The target is a cAMP-binding domain from Chitinophaga, of the kind found in CRP and in the regulatory subunits of cAMP-dependent protein kinases. Its site is mostly helical, with contributions from strands and loops, and mixes hydrophobic and polar side chains.

Target sequence: MEAFRHFLESFHPVPAEDWQLLSAGLSVSPVKEGAVLLREGKIARELYFICDGILRLVKRTPEGEDITMFFLKENKCAVVLDSFSQEIPSQYSLEAACDAMVIALRKDYLLRLYEEIPYLRSLVDSITQQGLLEKIHTRNAYMGLDATRRYQHFLEQEPDIVARVPLSDIASFLGITQQSLSRIRKNLHT

The starting design is a helical minibinder of 66 residues: GPMTEQEVIDAFLKIYKEAPAKKRLEVLSQFFPILMAIAFSKTPEEREEALRKAQEALEEAKRKYQ

In silico complex, binder last:
């Protein structure tokens, strides 16, 4: 709870009375590695905040392969924005990449809070805009890199994710096979 | 000529900032898959197509939100 309040306050001060209203609608739950918080094809009705652990956004290819689009770690919000905003079926699944602790906020409660907390709509807009730009910049950093350099960049930028999630999830994020990733890691380790 | 990715982002942010406050999340959600398509393009041809579609979406958004 306190981590979420601090996260919000990085965008706008949150007086105690407003925090009481916000926190009344929050649910905190542990989730196990592999748990599906939102399944592809369902409508996203909750926004999540990650207190501990790592989630991943997953898309299934026509061939049936799962591709990790992004990892999301502690102190980030997680939402499939178009599904949440427009109430349409999600093109992605949201899954726990390791054991995690998340805070959930339902959309219907958030909409009611917009009527009671004047700055909240602008605050949510800022959080979601920043999150979108971060995802674009993350992916652009990998453009043009070969497999070894993609892994080196990932290790340099996200060493804590490397230590905490399955190798197969990392391989799918990098767009390489797990066997290739295992070989790259071996070669770099020696 | 065709827009660069940065020109698309800048035009999107302008529409976002000028949109009515109640519509801003809708604007972000409309552009999320478009910007992801650019970021995940694998070939120059896919990138050109993604940028063309983004330009069309920007023109539609100008009519809808401005």
């Amino acid at each position: 709870m306190e981590a979420f309040r601090h996260f919000l306050e990085s965008f706008h001060p949150v007086p105690a009375e407003d925090w009481q209203l916000l926190s009344a609608g929050l649910s905190v739950s542990p989730v196990k590695e592999g748990a599906v918080l939102l399944r592809e094809g369902k409508i996203a009705r909750e926004l999540y905040f990650i207190c501990d652990g790592i989630l991943r956004l997953v898309k299934r290819t026509p061939e049936g392969e799962d591709i990790t689009m992004f990892f999301l770690k502690e102190n980030k919000c997680a939402v499939v924005l178009d599904s949440f905003s427009q109430e349409i079926p999600s093109q992605y699944s949201l899954e726990a990449a390791c054991d995690a602790m998340v805070i959930a906020l339902r959309k219907d409660y958030l909409l009611r809070l917009y009527e009671e907390i004047p700055y909240l709509r602008s605050l949510v807009d800022s959080i979601t805009q920043q999150g979108l730009l971060e995802k674009i910049h993350t992916r652009n950093a990998y453009m043009g890199l070969d497999a070894t350099r993609r892994y080196q960049h990932f290790l340099e930028q996200e060493p804590d994710i490397v230590a905490r999630v399955p190798l197969s999830d990392i391989a799918s994020f990098l767009g390489i096979t797990q066997q290739s990733l295992s070989r790259i890691r071996k070669n770099l380790h020696t | 000529g065709p827009m660069t990715e940065q020109e698309v982002i800048d035009a999107f942010l302008k529409i976002y900032k000028e949109a009515p406050a109640k519509k801003r999340l809708e604007v972000l959600s409309q552009f999320f898959p478009i910007l992801m398509a650019i970021a995940f393009s694998k070939t120059p041809e896919e990138r050109e197509e993604a940028l063309r579609k983004a330009q069309e979406a920007l023109e539609e958004a100008k009519r809808k939100y401005q």

All structures and rankings here are predictions of the interface and its quality, untested by experiment. Each variant changes the reference, meaning the best binder so far, and only a better variant replaces it.

What do R24->Y and L25->M do in the binder's second helix? R24 grazes target D125, while L25 rests on target L81, S85 and T128.

Result: The variant ranks worse and has no reliable pose, so neither change can be singled out.

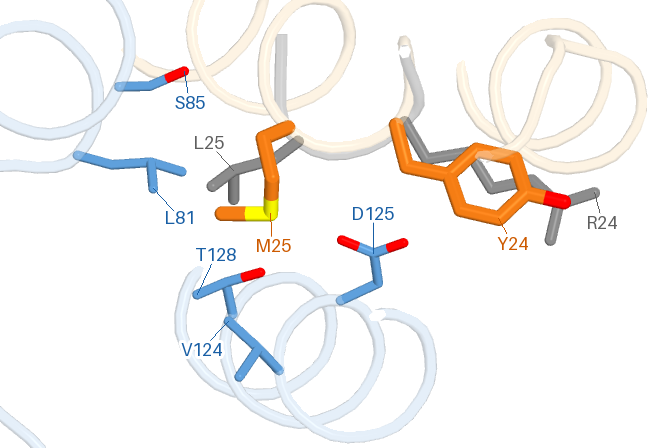
L25->M and R24->Y are overlaid on the reference pose, with old side chains gray, new ones orange, and target residues, including L81, S85, D125 and T128, blue. Each close-up shows one of several predicted models, with close polar atoms joined by dashes; the text goes by what most predictions agree on, which may be fewer bonds.

How does R24->Y fare alongside Y16->N and Q30->T? Besides R24's light contact, Y16 in the first helix hydrogen-bonds to the backbone of target D125 and lies against target Q129, and Q30 hydrogen-bonds to target Q86.

Result: This ranks worse too, with its placement uncertain. The shorter side chains at 16 and 30 may fall short of their partners.

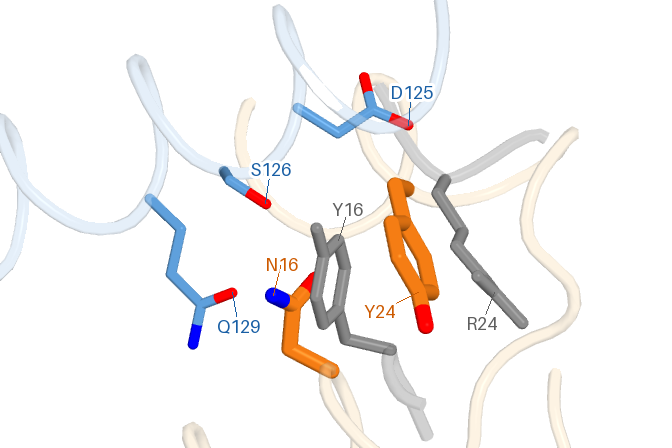
Y16->N and R24->Y appear with target D125, S126 and Q129.

What happens when L28->F enlarges a second-helix leucine that sits against target T128 and Q129?

Result: The ranking is about the same, and the leucine stays. In a different pose, F28 meets target L132, K135 and I136, suggesting that the ring is accommodated by repositioning the binder.

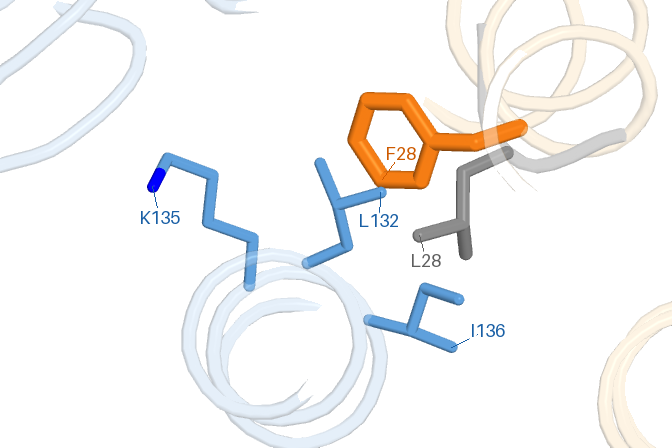
L28->F is shown near target L132, K135 and I136, with the old binder laid onto the new pose.

What about K22->E with L28->H? In the second helix, K22 brushes target R121, and L28 covers target T128 and Q129.

Result: The pair ranks worse and yields no dependable pose. Glutamate could complement arginine, but any such benefit may be outweighed by putting polar histidine in a packed position.

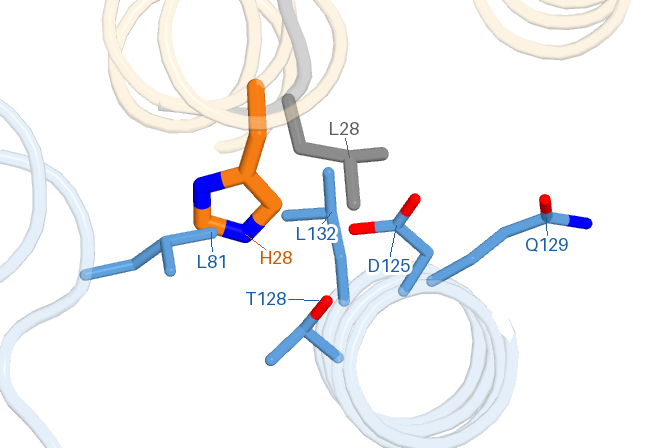
L28->H is overlaid on the reference pose near target T128, Q129 and L132.

How do Y16->F, L25->M and M36->F work together? Y16 contacts target D125 and Q129, L25 meets target L81, S85 and T128, and M36, farther along the second helix, touches target F70, K135 and I136.

Result: They rank worse, leaving the pose unresolved. Losing the tyrosine's hydrogen-bonding hydroxyl is one possible cause, and altered packing is another.

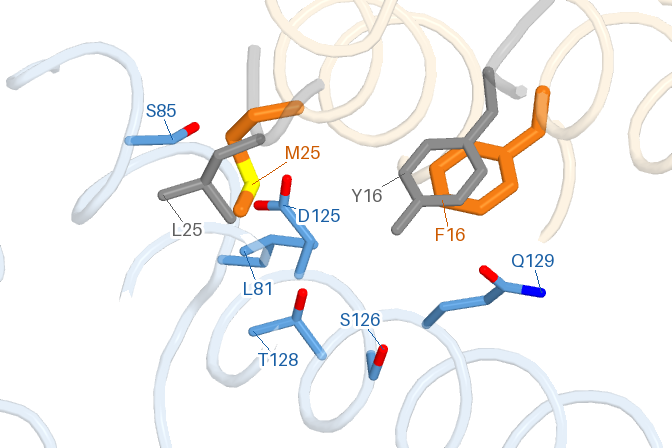
L25->M and Y16->F appear with target L81, S85, D125 and Q129.

What follows from F32->G and L35->I? In the middle of the second helix, F32 lies against target Y92 and L132, and L35 against target L132 and I136.

Result: The variant ranks worse and cannot be placed reliably. Glycine removes the ring and tends to destabilize helices, a plausible explanation, though the isoleucine may contribute.

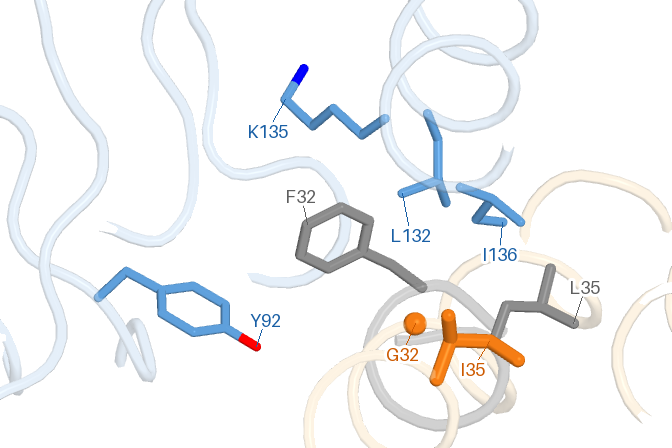
F32->G and L35->I are drawn with target Y92, L132, K135 and I136.

What if Y16->R accompanies R24->Y? Y16 bonds to the backbone of target D125 and leans on target Q129, while R24 only skims D125.

Result: It ranks roughly level, so the reference stands. The pose shifts: R16 hydrogen-bonds to target Q129 and touches target L133, and Y24 also meets Q129. These gains may be offset by losses, including binder E5's hydrogen bond to target N140.

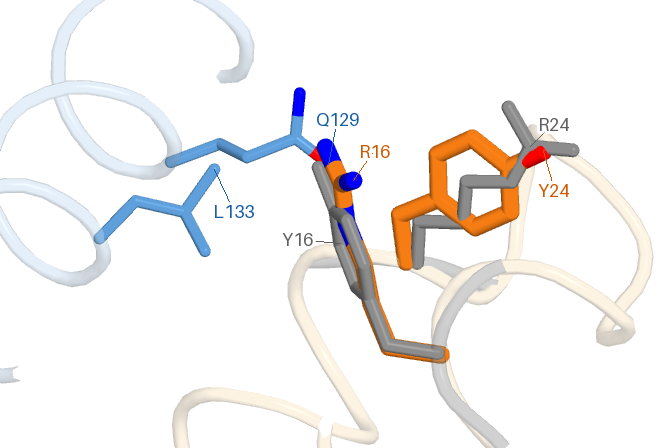
Y16->R and R24->Y appear near target Q129 and L133, with the old binder laid onto the new pose.

Where do I9->F, F12->I and F32->H lead? In the first helix, I9 lightly touches target L133 and I136, and F12 rests on target L132. F32 contacts target Y92 and L132.

Result: The ranking hardly moves, and none is kept. In a shifted pose, F9 reaches target N140, I12 has no lasting contact, and H32 meets target F70, L132 and K135. Histidine's flat ring may partly stand in for phenylalanine.

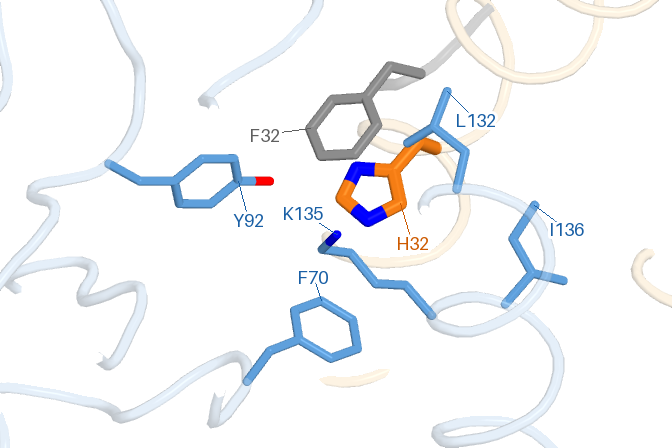
F32->H is shown with target F70, Y92, L132, K135 and I136.

How does the binder respond to L13->I, R24->L and F32->M? L13 in the first helix meets target Q129, R24 grazes target D125, and F32 sits on target Y92 and L132.

Result: It ranks worse, without a trustworthy pose. All the new residues are hydrophobic, hinting that this property alone is not enough.

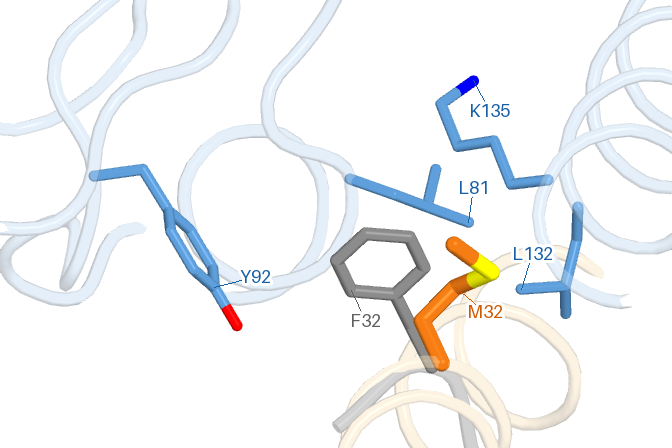
F32->M is overlaid on the reference pose among target L81, Y92, L132 and K135.

What comes of A21->G with F32->Y? A21, early in the second helix, just reaches target R121 and D125, while F32 presses against target Y92 and L132.

Result: The ranking is worse and the pose uncertain. Glycine may loosen the helix, or the added hydroxyl may fit poorly.

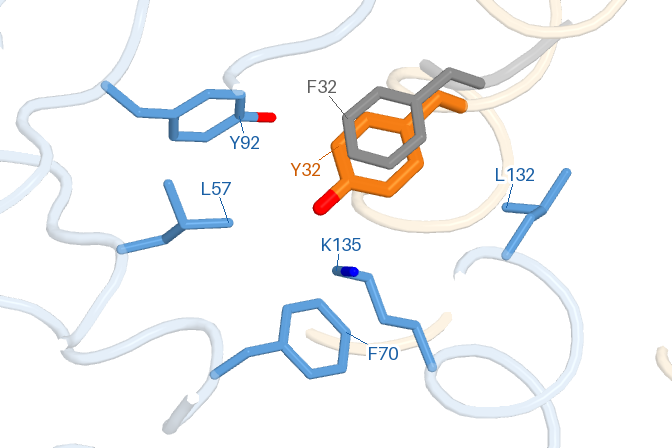
F32->Y appears with target L57, F70, Y92, L132 and K135.

What does L28->K do alone, replacing the leucine against target T128 and Q129?

Result: Lysine ranks worse, and no clear pose emerges. Although those neighbors are polar, partly burying a charge here is probably costly.

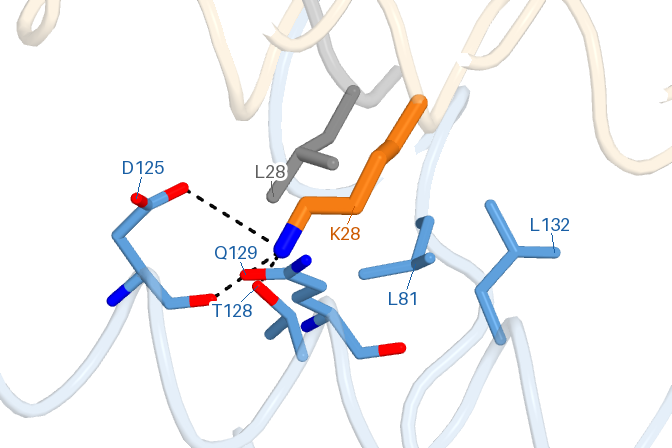
L28->K is drawn with target D125, T128, Q129 and L132.

And R24->K alone, which keeps the positive charge at a position that skims target D125?

Result: This ranks far better and becomes the reference. K24 only grazes target Q129, but the pose shifts. Binder E5 and Q6 now meet target M143, and binder I9 meets target N140, while E5's hydrogen bond and the packing of binder F12 and L13 are lost. The contacts do not explain so large a gain.

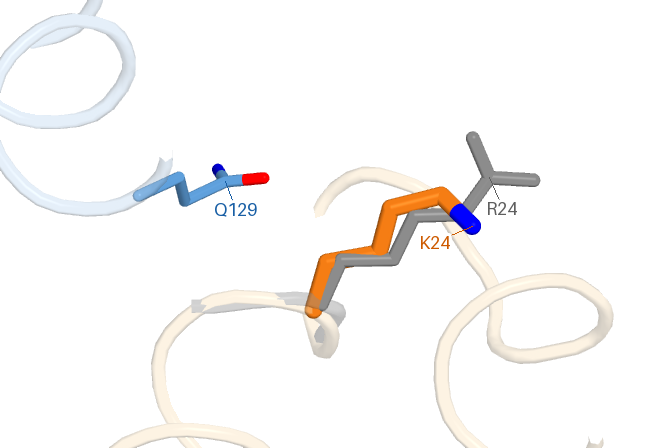
R24->K appears near target Q129, with the old binder laid onto the new pose.

What is the effect of L13->V and L25->M? In this reference, L13 brushes target L133 and H137, and L25 lies on target D125, T128 and Q129.

Result: The variant ranks far worse and lacks a reliable pose. Each variant containing M25 has lost ground, which suggests that leucine's branched shape matters, although that change is never tested alone.

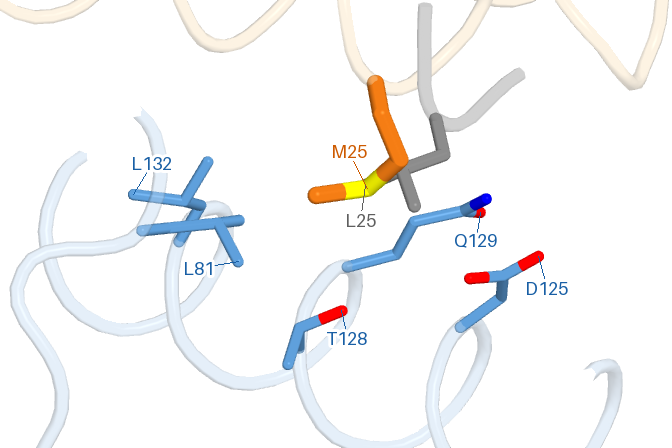
L25->M is shown with target L81, D125, T128 and Q129.

How about K24->N, Q30->R and F32->E? K24 skims target Q129, Q30 now has no stable contact, and F32 nestles among target F70, L132, K135 and I136.

Result: Together they rank far worse, with no convincing placement. A carboxylate in a largely hydrophobic patch is a likely cause, but the loss of K24 could also matter.

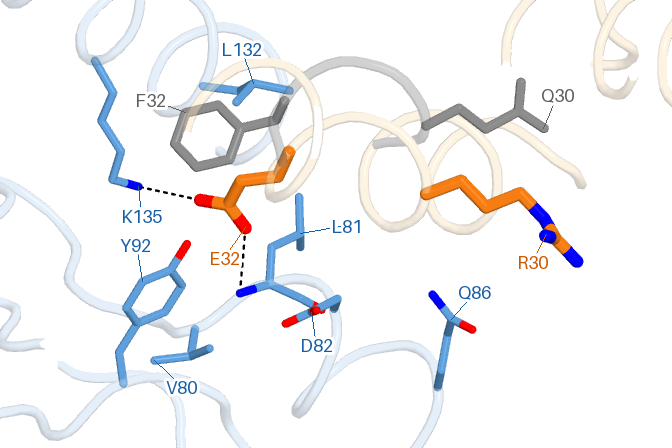
F32->E and Q30->R appear with target D82, Q86, Y92, L132 and K135.

What happens with Y16->K and A39->L? Y16 now hydrogen-bonds to target Q129 and touches target L133, while A39, late in the second helix, makes no persistent contact.

Result: The pair ranks better, and both changes join K24 in the reference. As the pose shifts, K16 forms a salt bridge with target D125 and hydrogen-bonds to target Q129. L39 reaches target I136 and R139, and binder E5 regains its bond to target N140. Charge pairing, added hydrophobic contact or both may be responsible.

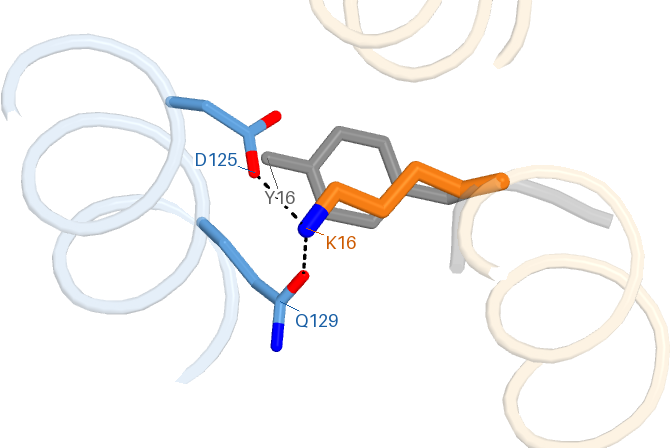
Y16->K is shown near target D125 and Q129, with the old binder laid onto the new pose.

What do S29->A, L35->M and L58->V bring? S29 in the second helix touches target L81 and D82 and hydrogen-bonds to target S85 and Q86. L35 meets target L132 and I136, and L58 in the third helix has no regular target contact.

Result: This variant ranks better, and all its changes carry forward. A29 fits against target L81, D82 and Q86, M35 retains target I136, and V58 stays off the interface. Binder F31 takes over from F12 on target L132, and K16 loses its salt bridge. Alanine's preference for helices may help, though no change is isolated, and the serine's hydrogen bonds appear dispensable.

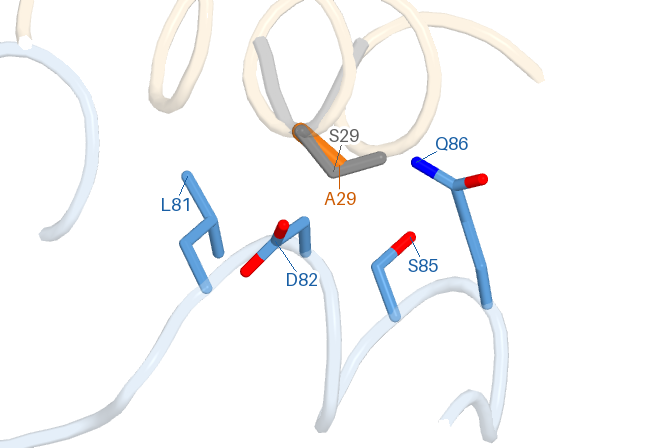
S29->A is drawn with target L81, D82, S85 and Q86.

What does M35->F do, putting a ring where methionine touches target I136?

Result: It ranks about the same, so methionine stays. F35 contacts target L132 and I136, and K16's salt bridge returns, but binder F31 loses target L132 and binder L13 loses target L133. The gains and losses may cancel.

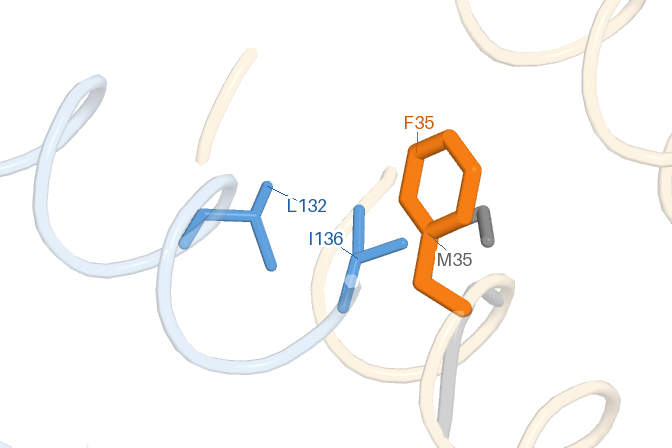
M35->F appears with target L132 and I136.

The best design overall carries Y16->K, R24->K, S29->A, L35->M, A39->L and L58->V. It ranks far better than the start and has a confidently predicted interface.

Final sequence: GPMTEQEVIDAFLKIKKEAPAKKKLEVLAQFFPIMMAILFSKTPEEREEALRKAQEAVEEAKRKYQ

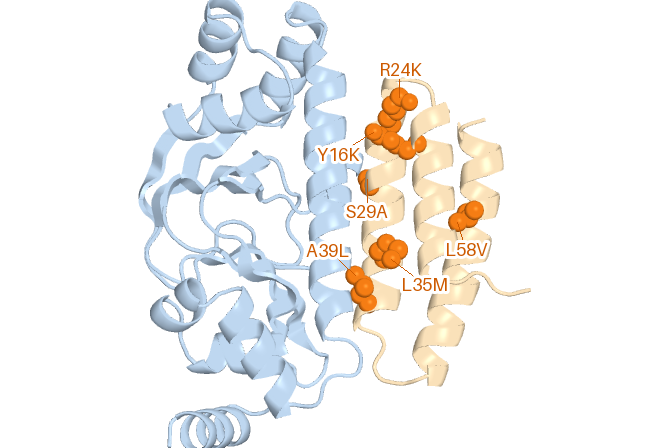
The final complex shows the target in pale blue and the binder in pale orange, with side chains that differ from the start as orange spheres.

The predictions favor a binder whose second helix presents a long hydrophobic face. Its L25 and L28 cover the region of target L81, T128 and Q129, small A29 fits beside target D82 and Q86, and the F32 ring meets target L81, Y92 and L132. Farther along, binder M35 and L39 cover target I136, with phenylalanine about as good at 35, while binder M36 and F40 rest on target M69 and F70.

Around that face, the favored design uses polar side chains, with binder E5 bonding to target N140 and binder K16 to target Q129. Lysine in place of arginine at binder position 24 is the clearest single gain, despite its slight contact. The predictions argue against lysine at 28. Less certainly, because other changes came with them, they also disfavor histidine at 28, methionine at 25, and glycine, methionine, tyrosine or glutamate at 32.